Target, a BLUF domain-containing protein from Zobellia: MYSLSYESIHNGQLREVEIEKIITKWREYNKANSITGCLMTYKHKCIQILEGPKDAIKALYNTIESDNRHHNTSIFSENPIDERAFPEFTMAYLPITLEGKDKSGFQRLKMNIAILSDFTNPVHTTAVLFWKKIKEYIDSDAASI

Starting binder, a 63-residue minibinder: FEAMKLYKKLSKSQQVIMRRLATLLFFYINAGQGKDKLDKLVKKNSGDKKVMKAYEELVKAMN

Predicted complex (target, then binder):
């Protein structure tokens, strides 16, 4: 089994209804190809982890990289894995927004990310780096708010 | 914190279940996803007192 995590920058405004349509298509594709994972969005930033058969993961990544709706797509971790970090999710979706959250709600989310990353530390390196990348972006940007 | 202390005392198979519970709980609380699968996994393991105690402490920590 294989895992890959990448980051990218969305070329426009991330509209929730458009993202949900994309996620629905990804969930259908991922179910058919034994792929699990998580997509995080924060402002224009996309961070995604994929888990599954290596050839299926590489084929999906090539499709994602060619998508004109984002740019600066860059893999920051990939490796073989023995255990999935997201076995229950064909694609979990974590939209992180300041809209509709107060300061205490946002801090609760940050605490819960830290708690979950502690439980996933022994699973595999690509999952550890996925959560670490998310924490880095949230912490650096949230400090200006 | 208490949930991680209890988790470390679990067997390897119990820890796998606990990692699945933790992930499902996180997405339910923070993104409104996975409630049905969370409820099924909790019910399946409701007879494992050590797992359920660790899970209850995790629920307290994430809320």
């Amino acid at each position: 089994m294989y895992s890959l995590s990448y980051e990218s920058i969305h070329n426009g405004q991330l509209r929730e209804v458009e993202i949900e349509k994309i996620i629905t298509k990804w969930r259908e594709y991922n179910k058919a190809n034994s792929i699990t994972g998580c997509l995080m969005t924060y402002k224009h930033k996309c961070i995604q982890i994929l888990e599954g058969p290596k050839d299926a993961i590489k084929a999906l990544y090539n499709t994602i990289e060619s998508d004109n709706r984002h740019h600066n797509t860059s893999i920051f971790s990939e490796n073989p894995i023995d255990e999935r970090a997201f076995p229950e999710f064909t694609m979990a979706y974590l939209p992180i927004t300041l809209e509709g959250k107060d300061k205490s709600g946002f801090q609760r989310l940050k605490m819960n990310i830290a708690i979950l990353s502690d439980f996933t530390n022994p699973v595999h390196t690509t999952a550890v780096l996925f959560w670490k990348k998310i924490k880095e972006y949230i912490d650096s940007d949230a400090a200006s708010i | 914190f208490e949930a991680m202390k209890l988790y470390k005392k679990l067997s390897k198979s119990q820890q796998v279940i606990m990692r699945r519970l933790a992930t499902l709980l996180f997405f339910y609380i923070n993104a409104g996803q996975g409630k049905d699968k969370l409820d099924k996994l909790v019910k399946k393991n409701s007879g494992d007192k050590k797992v359920m105690k660790a899970y209850e402490e995790l629920v307290k920590a994430m809320n």

The site on the target combines a hydrophobic surface (F86, F89, A92, L94, L109, L116 and F119) with the acidic loop residues E83 and E88. The binder lays its second helix across this surface, with support from its other helices. No design has been tested experimentally, and all structures and binding effects are computational predictions. Each mutant is compared with the parent, the best design up to that point.

## Mutant 1: Y7M, Q14E

The Y7M/Q14E mutant is predicted to outperform the parent in binding. In the binder's first helix, M7 lies against target F119 as tyrosine did, while position 14 makes no lasting contact before or after. Binder A3, V16 and R20 newly reach target F119, E83 and P87, respectively. This suggests closer seating, though neither substitution can be credited alone. Both are carried forward.

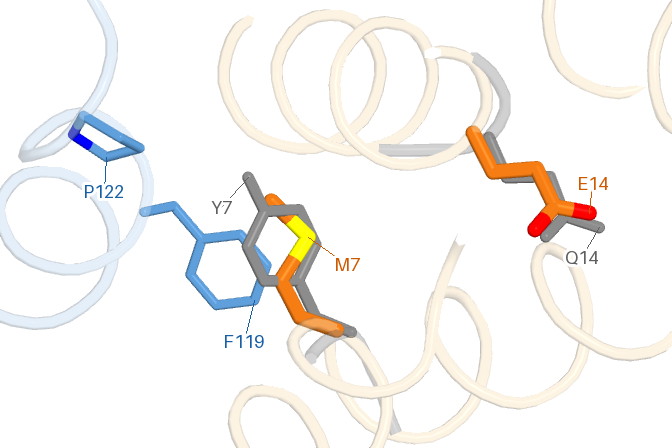
Y7M and Q14E with target F119 and P122; in close-ups, old side chains are gray, new ones orange and target residues blue. These views use one predicted model apiece and draw its polar contacts as dashes; the discussion ignores those that don't recur across predictions.

## Mutant 2: F27K, Q33Y, L58I

The predicted consequence of F27K, Q33Y and L58I is much weaker binding. Binder F27 sat among target C38, F86, F89, A92 and W131. In a shifted pose, K27 instead pairs with target E20, close to the like charge of target R27. The binder's loop loses the Q33 hydrogen bonds to target R27 and the Y93 backbone, while I58 still meets target F119. Placing a charge at a hydrophobic anchor is a likely cause.

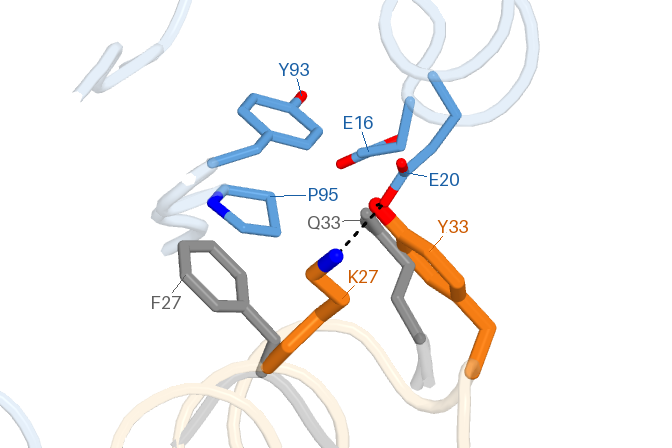
F27K and Q33Y with target E16, E20, Y93 and P95, the old binder superposed on the new pose.

## Mutant 3: F1K, N30S

Introducing F1K and N30S brings a predicted decline in binding. Neither side chain at binder position 1 holds a stable contact. Binder N30 hydrogen-bonded to target N112 and rested on L109, whereas serine only grazes target L94 and L109. The shorter side chain probably cannot reach its polar partner.

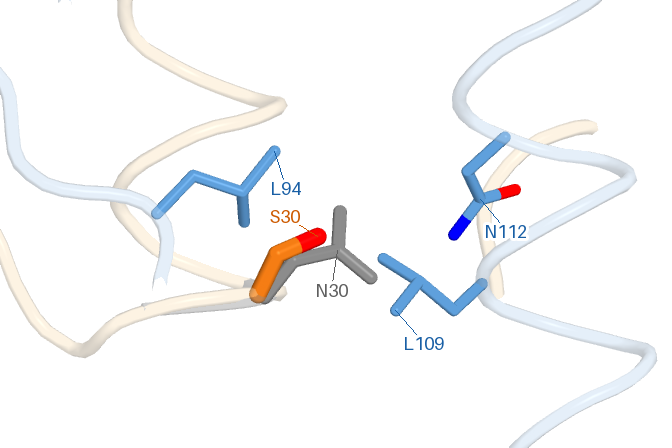
N30S with target L94, L109 and N112.

## Mutant 4: M18W, K37Y, A61N

For M18W, K37Y and A61N, binding is expected to fall sharply. Binder W18 touches target F119 and now T120, but binder M7, R19 and A22 all lose F119, suggesting that the bulky ring displaces its neighbours. Y37 lacks the lysine's hydrogen bond to the target E88 backbone, and N61 remains as peripheral as alanine.

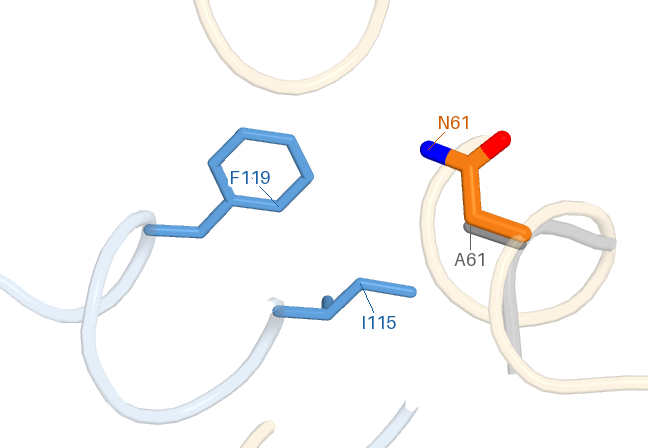
A61N with target I115 and F119.

## Mutant 5: M4L, R19E, A31F

Against the target, M4L/R19E/A31F is predicted to perform far worse than the parent. Binder L4 retains target D118 and F119, but E19 forfeits the salt bridge to target E83, despite a new hydrogen bond to the V123 backbone. F31 reaches target L94, P95 and L109, while binder F27 loses target F86 and binder Q33 loses its bond to target R27. Both charge reversal and crowding may contribute.

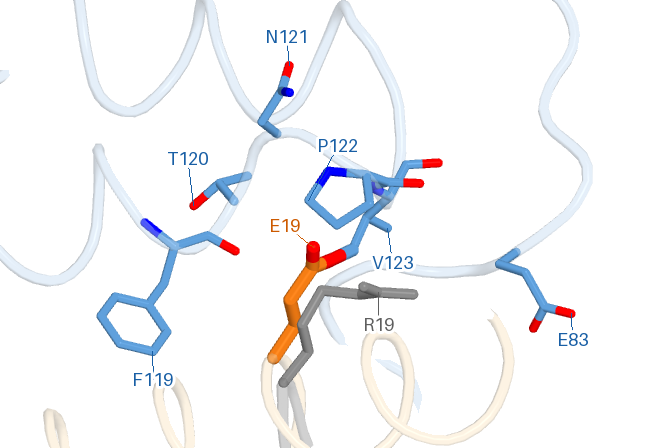
R19E with target E83 and residues F119 to V123.

## Mutant 6: R19L, F26M, F27Q

Modelled binding after R19L, F26M and F27Q is greatly reduced. No reliable pose emerges, so the new contacts are unknown. The substitutions remove the arginine paired with target E83 and both central rings, including binder F26, which nestled among target L94, L109, I113, L116 and W131. A flexible methionine and a polar glutamine presumably fill this hydrophobic surface poorly.

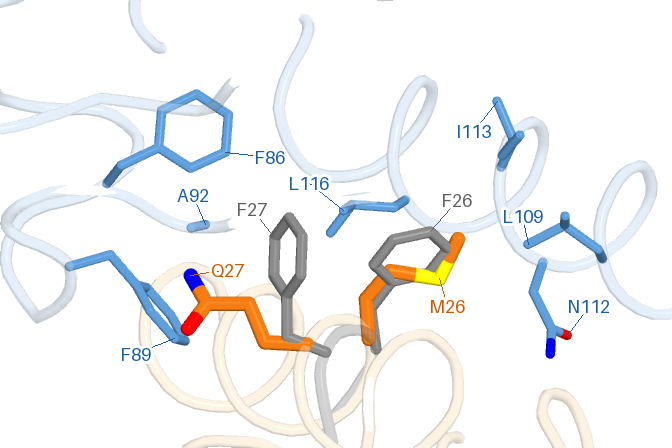
F26M and F27Q superposed on the parent's pose, with target F86, F89, A92, L109, N112, I113 and L116.

## Mutant 7: A22G, L24F

The A22G/L24F mutant is predicted to underperform the parent. Glycine lacks the methyl group that binder A22 set against target F119, and may also loosen the helix. F24 touches target E88 and F89, as leucine did. Along the same binder helix, V16 loses target E83, T23 loses target F86, and R20 loses its salt bridge to target E88.

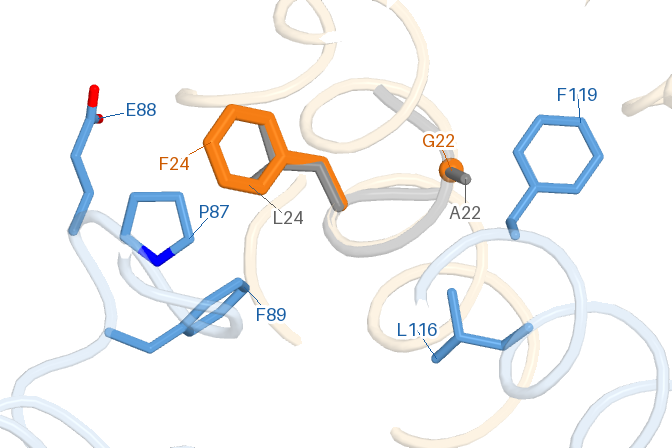
A22G and L24F with target P87, E88, F89, L116 and F119.

## Mutant 8: V16D, M62T, N63E

With V16D, M62T and N63E, predicted binding worsens markedly. Binder V16 rested on target E83, and aspartate there sets like charges side by side, which is probably repulsive. Near the binder's C terminus, T62 loses methionine's contact with target I115 and the backbone hydrogen bond to target N112. Binder N30 also loses its bond to N112. Position 63 only brushes target R108 in either form.

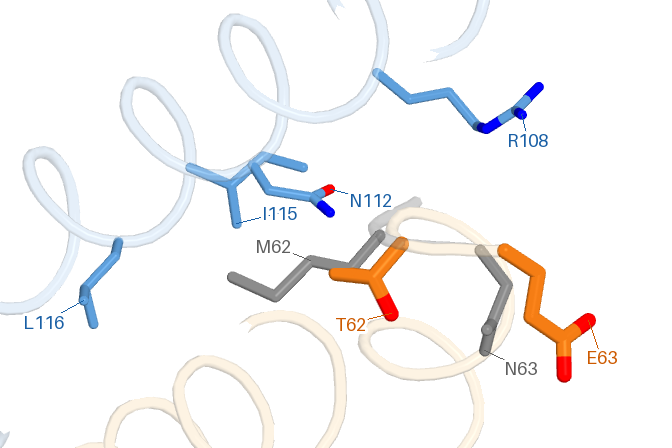
M62T and N63E with target R108, N112, I115 and L116.

## Mutant 9: F1Y, R19Y, A22K

Introducing F1Y, R19Y and A22K gives a steep predicted decline in binding. Binder Y1 merely skims target M111. Y19 lies on target A85, P122 and V123 but cannot form a salt bridge with E83. K22 meets target L116 instead of F119, and binder A3 and M18 also leave F119, suggesting that a long, charged side chain fits badly here.

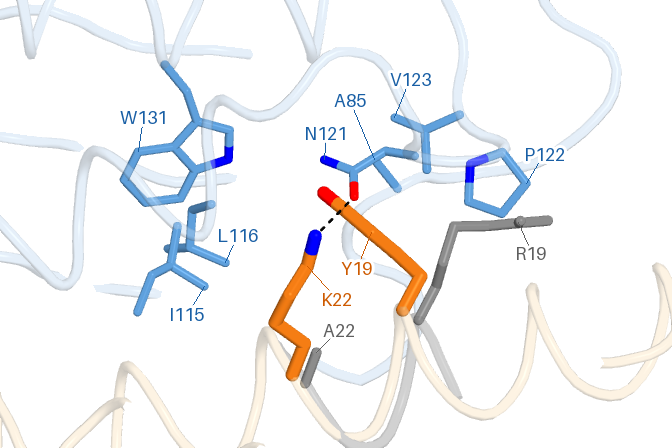
R19Y and A22K with target A85, I115, L116, N121, P122, V123 and W131.

## Mutant 10: R19E

For R19E alone, binding is expected to fall. Glutamate touches only target N121, giving up the salt bridge to target E83 and the packing on F119, P122 and V123. Binder A3 also loses target F119. This isolates a cost at position 19, plausibly because an acid cannot complement E83. The larger loss in mutant 5 suggests that its other substitutions added to the penalty.

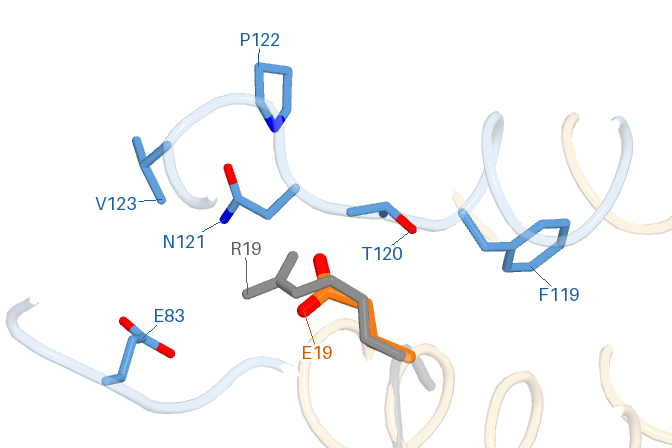
R19E with target E83, F119, T120, N121, P122 and V123.

## Mutant 11: R19K, T23A, A61N

Against the target, R19K/T23A/A61N is predicted to perform worse than the parent. Binder K19 keeps the positive charge yet contacts only target V123, so the bridge to E83 may need arginine's reach and geometry. A23 has little of threonine's contact with target F86 and F89, and N61 again sits at the margin.

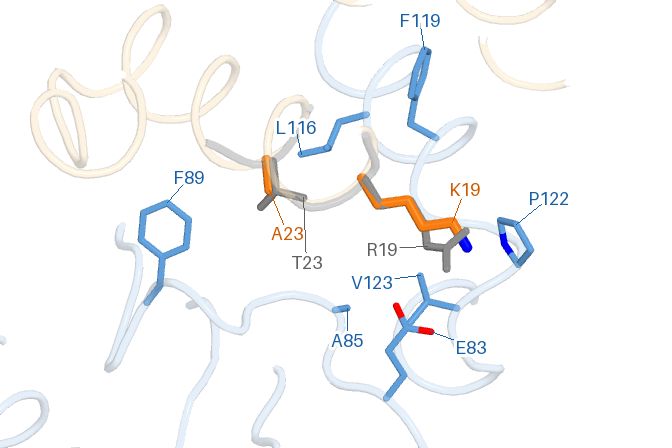
R19K and T23A with target E83, A85, F89, L116, F119, P122 and V123.

## Mutant 12: A31T

Modelled binding after A31T is improved. At the end of the binder's second helix, alanine grazed target Y93, and threonine lightly touches L94 as well. Binder R19 exchanges target V123 for N121. These small changes do not clearly explain the gain, though a modest side chain may suit this edge better than the phenylalanine of mutant 5. A31T is carried forward.

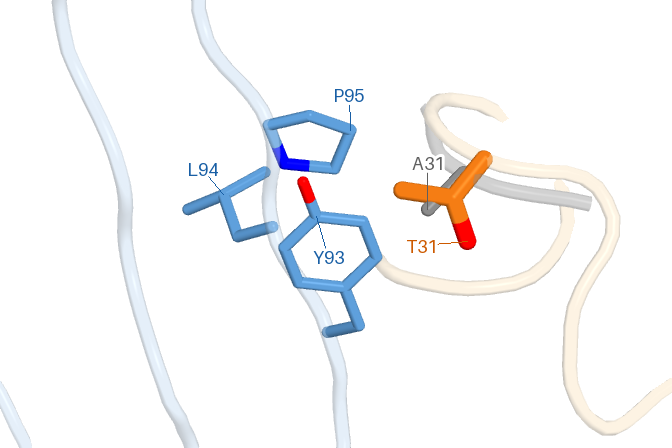
A31T with target Y93, L94 and P95.

## Mutant 13: F1S, M7Y, K40E

The F1S/M7Y/K40E mutant is predicted to bind better than the parent. Binder position 7 returns to tyrosine, still on target F119, while positions 1 and 40 have no persistent contacts. The binder A61 backbone gains a hydrogen bond to target R108, but binder F26 loses target W131 and binder K37 loses its bond to the target E88 backbone. The contacts leave the source of the gain unclear. All three substitutions are carried forward.

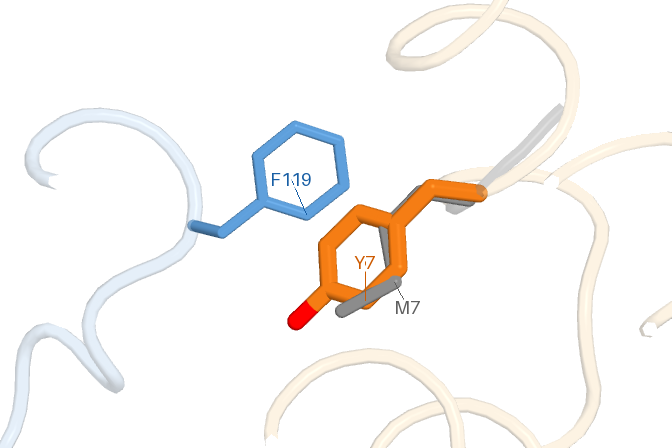
M7Y with target F119.

## Mutant 14: R20Q, A22S, L41Y

The predicted consequence of R20Q, A22S and L41Y is a large loss of binding. Binder Q20 keeps target P87 but loses the salt bridge to E88, which binder K37 takes up. S22 brings a polar hydroxyl group against the target F119 ring, and position 41 loses its faint contact with target E88. The changes at positions 20 and 22 are the likelier causes.

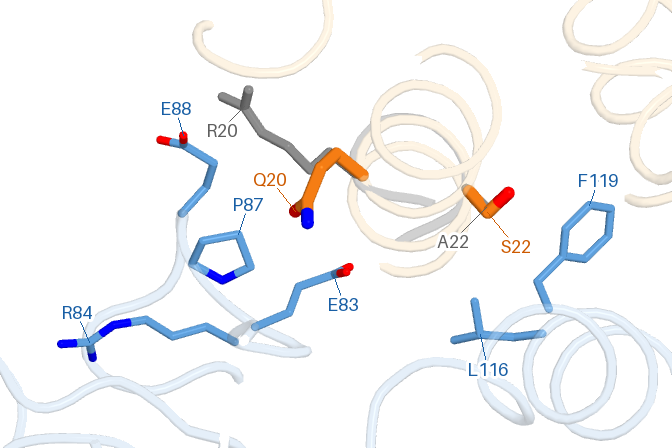
R20Q and A22S with target E83, R84, P87, E88, L116 and F119.

## Mutant 15: R20P, Q33M, L41E

Introducing R20P, Q33M and L41E produces a severe predicted decline in binding. Proline removes the salt bridge to target E88 and may distort the binder's second helix. The pose shifts, and binder R19 parts from target E83. M33 meets target E16, abandoning glutamine's hydrogen bonds to target R27 and Y93, while binder E41 makes no lasting contact.

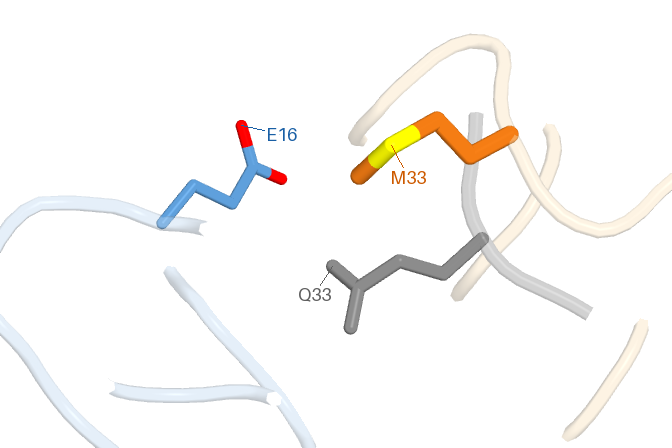
Q33M with target E16, the old binder superposed on the new pose.

## Mutant 16: K37S, K44E

For K37S and K44E, binding is expected to hold roughly steady. In the binder's third helix, S37 touches target E88 as lysine did, and position 44 stays out of the interface. Neither lysine forms a salt bridge with the target in the parent, which may explain the tolerance. The parent is retained.

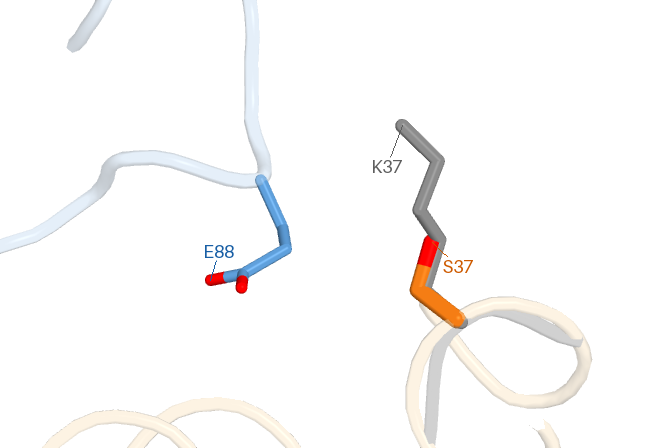
K37S with target E88.

## Mutant 17: R19L, K37R

Against the target, R19L/K37R is predicted to perform worse than the parent. Binder L19 loses the salt bridge to target E83 and only brushes R84, A85 and F119. Binder R37 gains a salt bridge to target E88, while the binder A61 backbone loses its bond to target R108. The new ion pair apparently does not compensate for these losses.

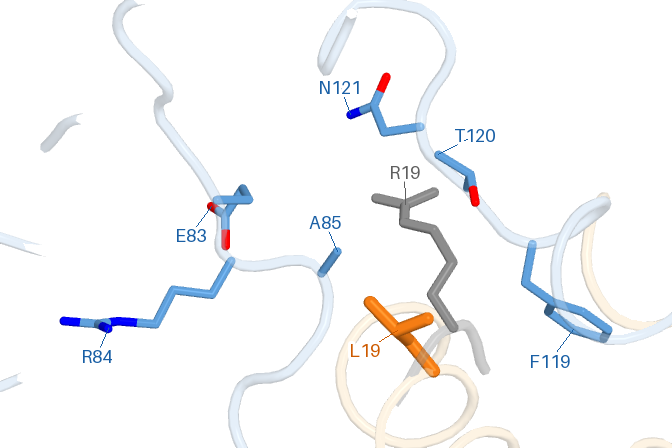
R19L with target E83, R84, A85, F119, T120 and N121.

## Final design and interface requirements

The best design is mutant 13, which differs from the start by F1S, Q14E, A31T and K40E: SEAMKLYKKLSKSEQVIMRRLATLLFFYINTGQGKDKLDELVKKNSGDKKVMKAYEELVKAMN

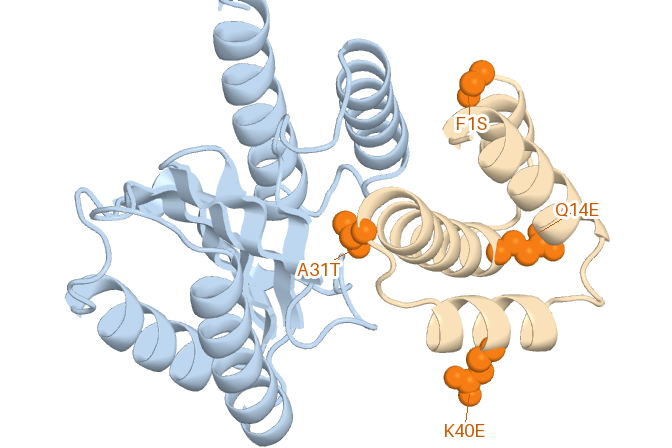
The final complex, with the target in pale blue, the binder in pale orange and side chains that differ from the start as orange spheres.

This design is predicted to bind far better than the start, with a confidently modelled interface. Its gains come from peripheral substitutions, which leave the central side chains intact.

The predictions favor aromatic rings at binder positions 26 and 27 on the target's hydrophobic surface, with T23 and L24 alongside. They favor arginines at binder positions 19 and 20, paired with target E83 and E88. Target F119 is best surrounded by largely nonpolar side chains at binder positions 4, 7, 18 and 58, with a small alanine at 22. At the edges, binder N30 and the M62 backbone hydrogen-bond to target N112, binder Q33 bonds to target R27 and Y93, and threonine is preferred to alanine at binder position 31.

Only R19E and A31T were tested singly, so the other preferences are inferred from combinations. On that basis, the predictions argue against acids facing target E83, polar replacements for the central rings, bulky side chains at binder positions 18, 22 and 31, and glycine or proline within the binder's second helix.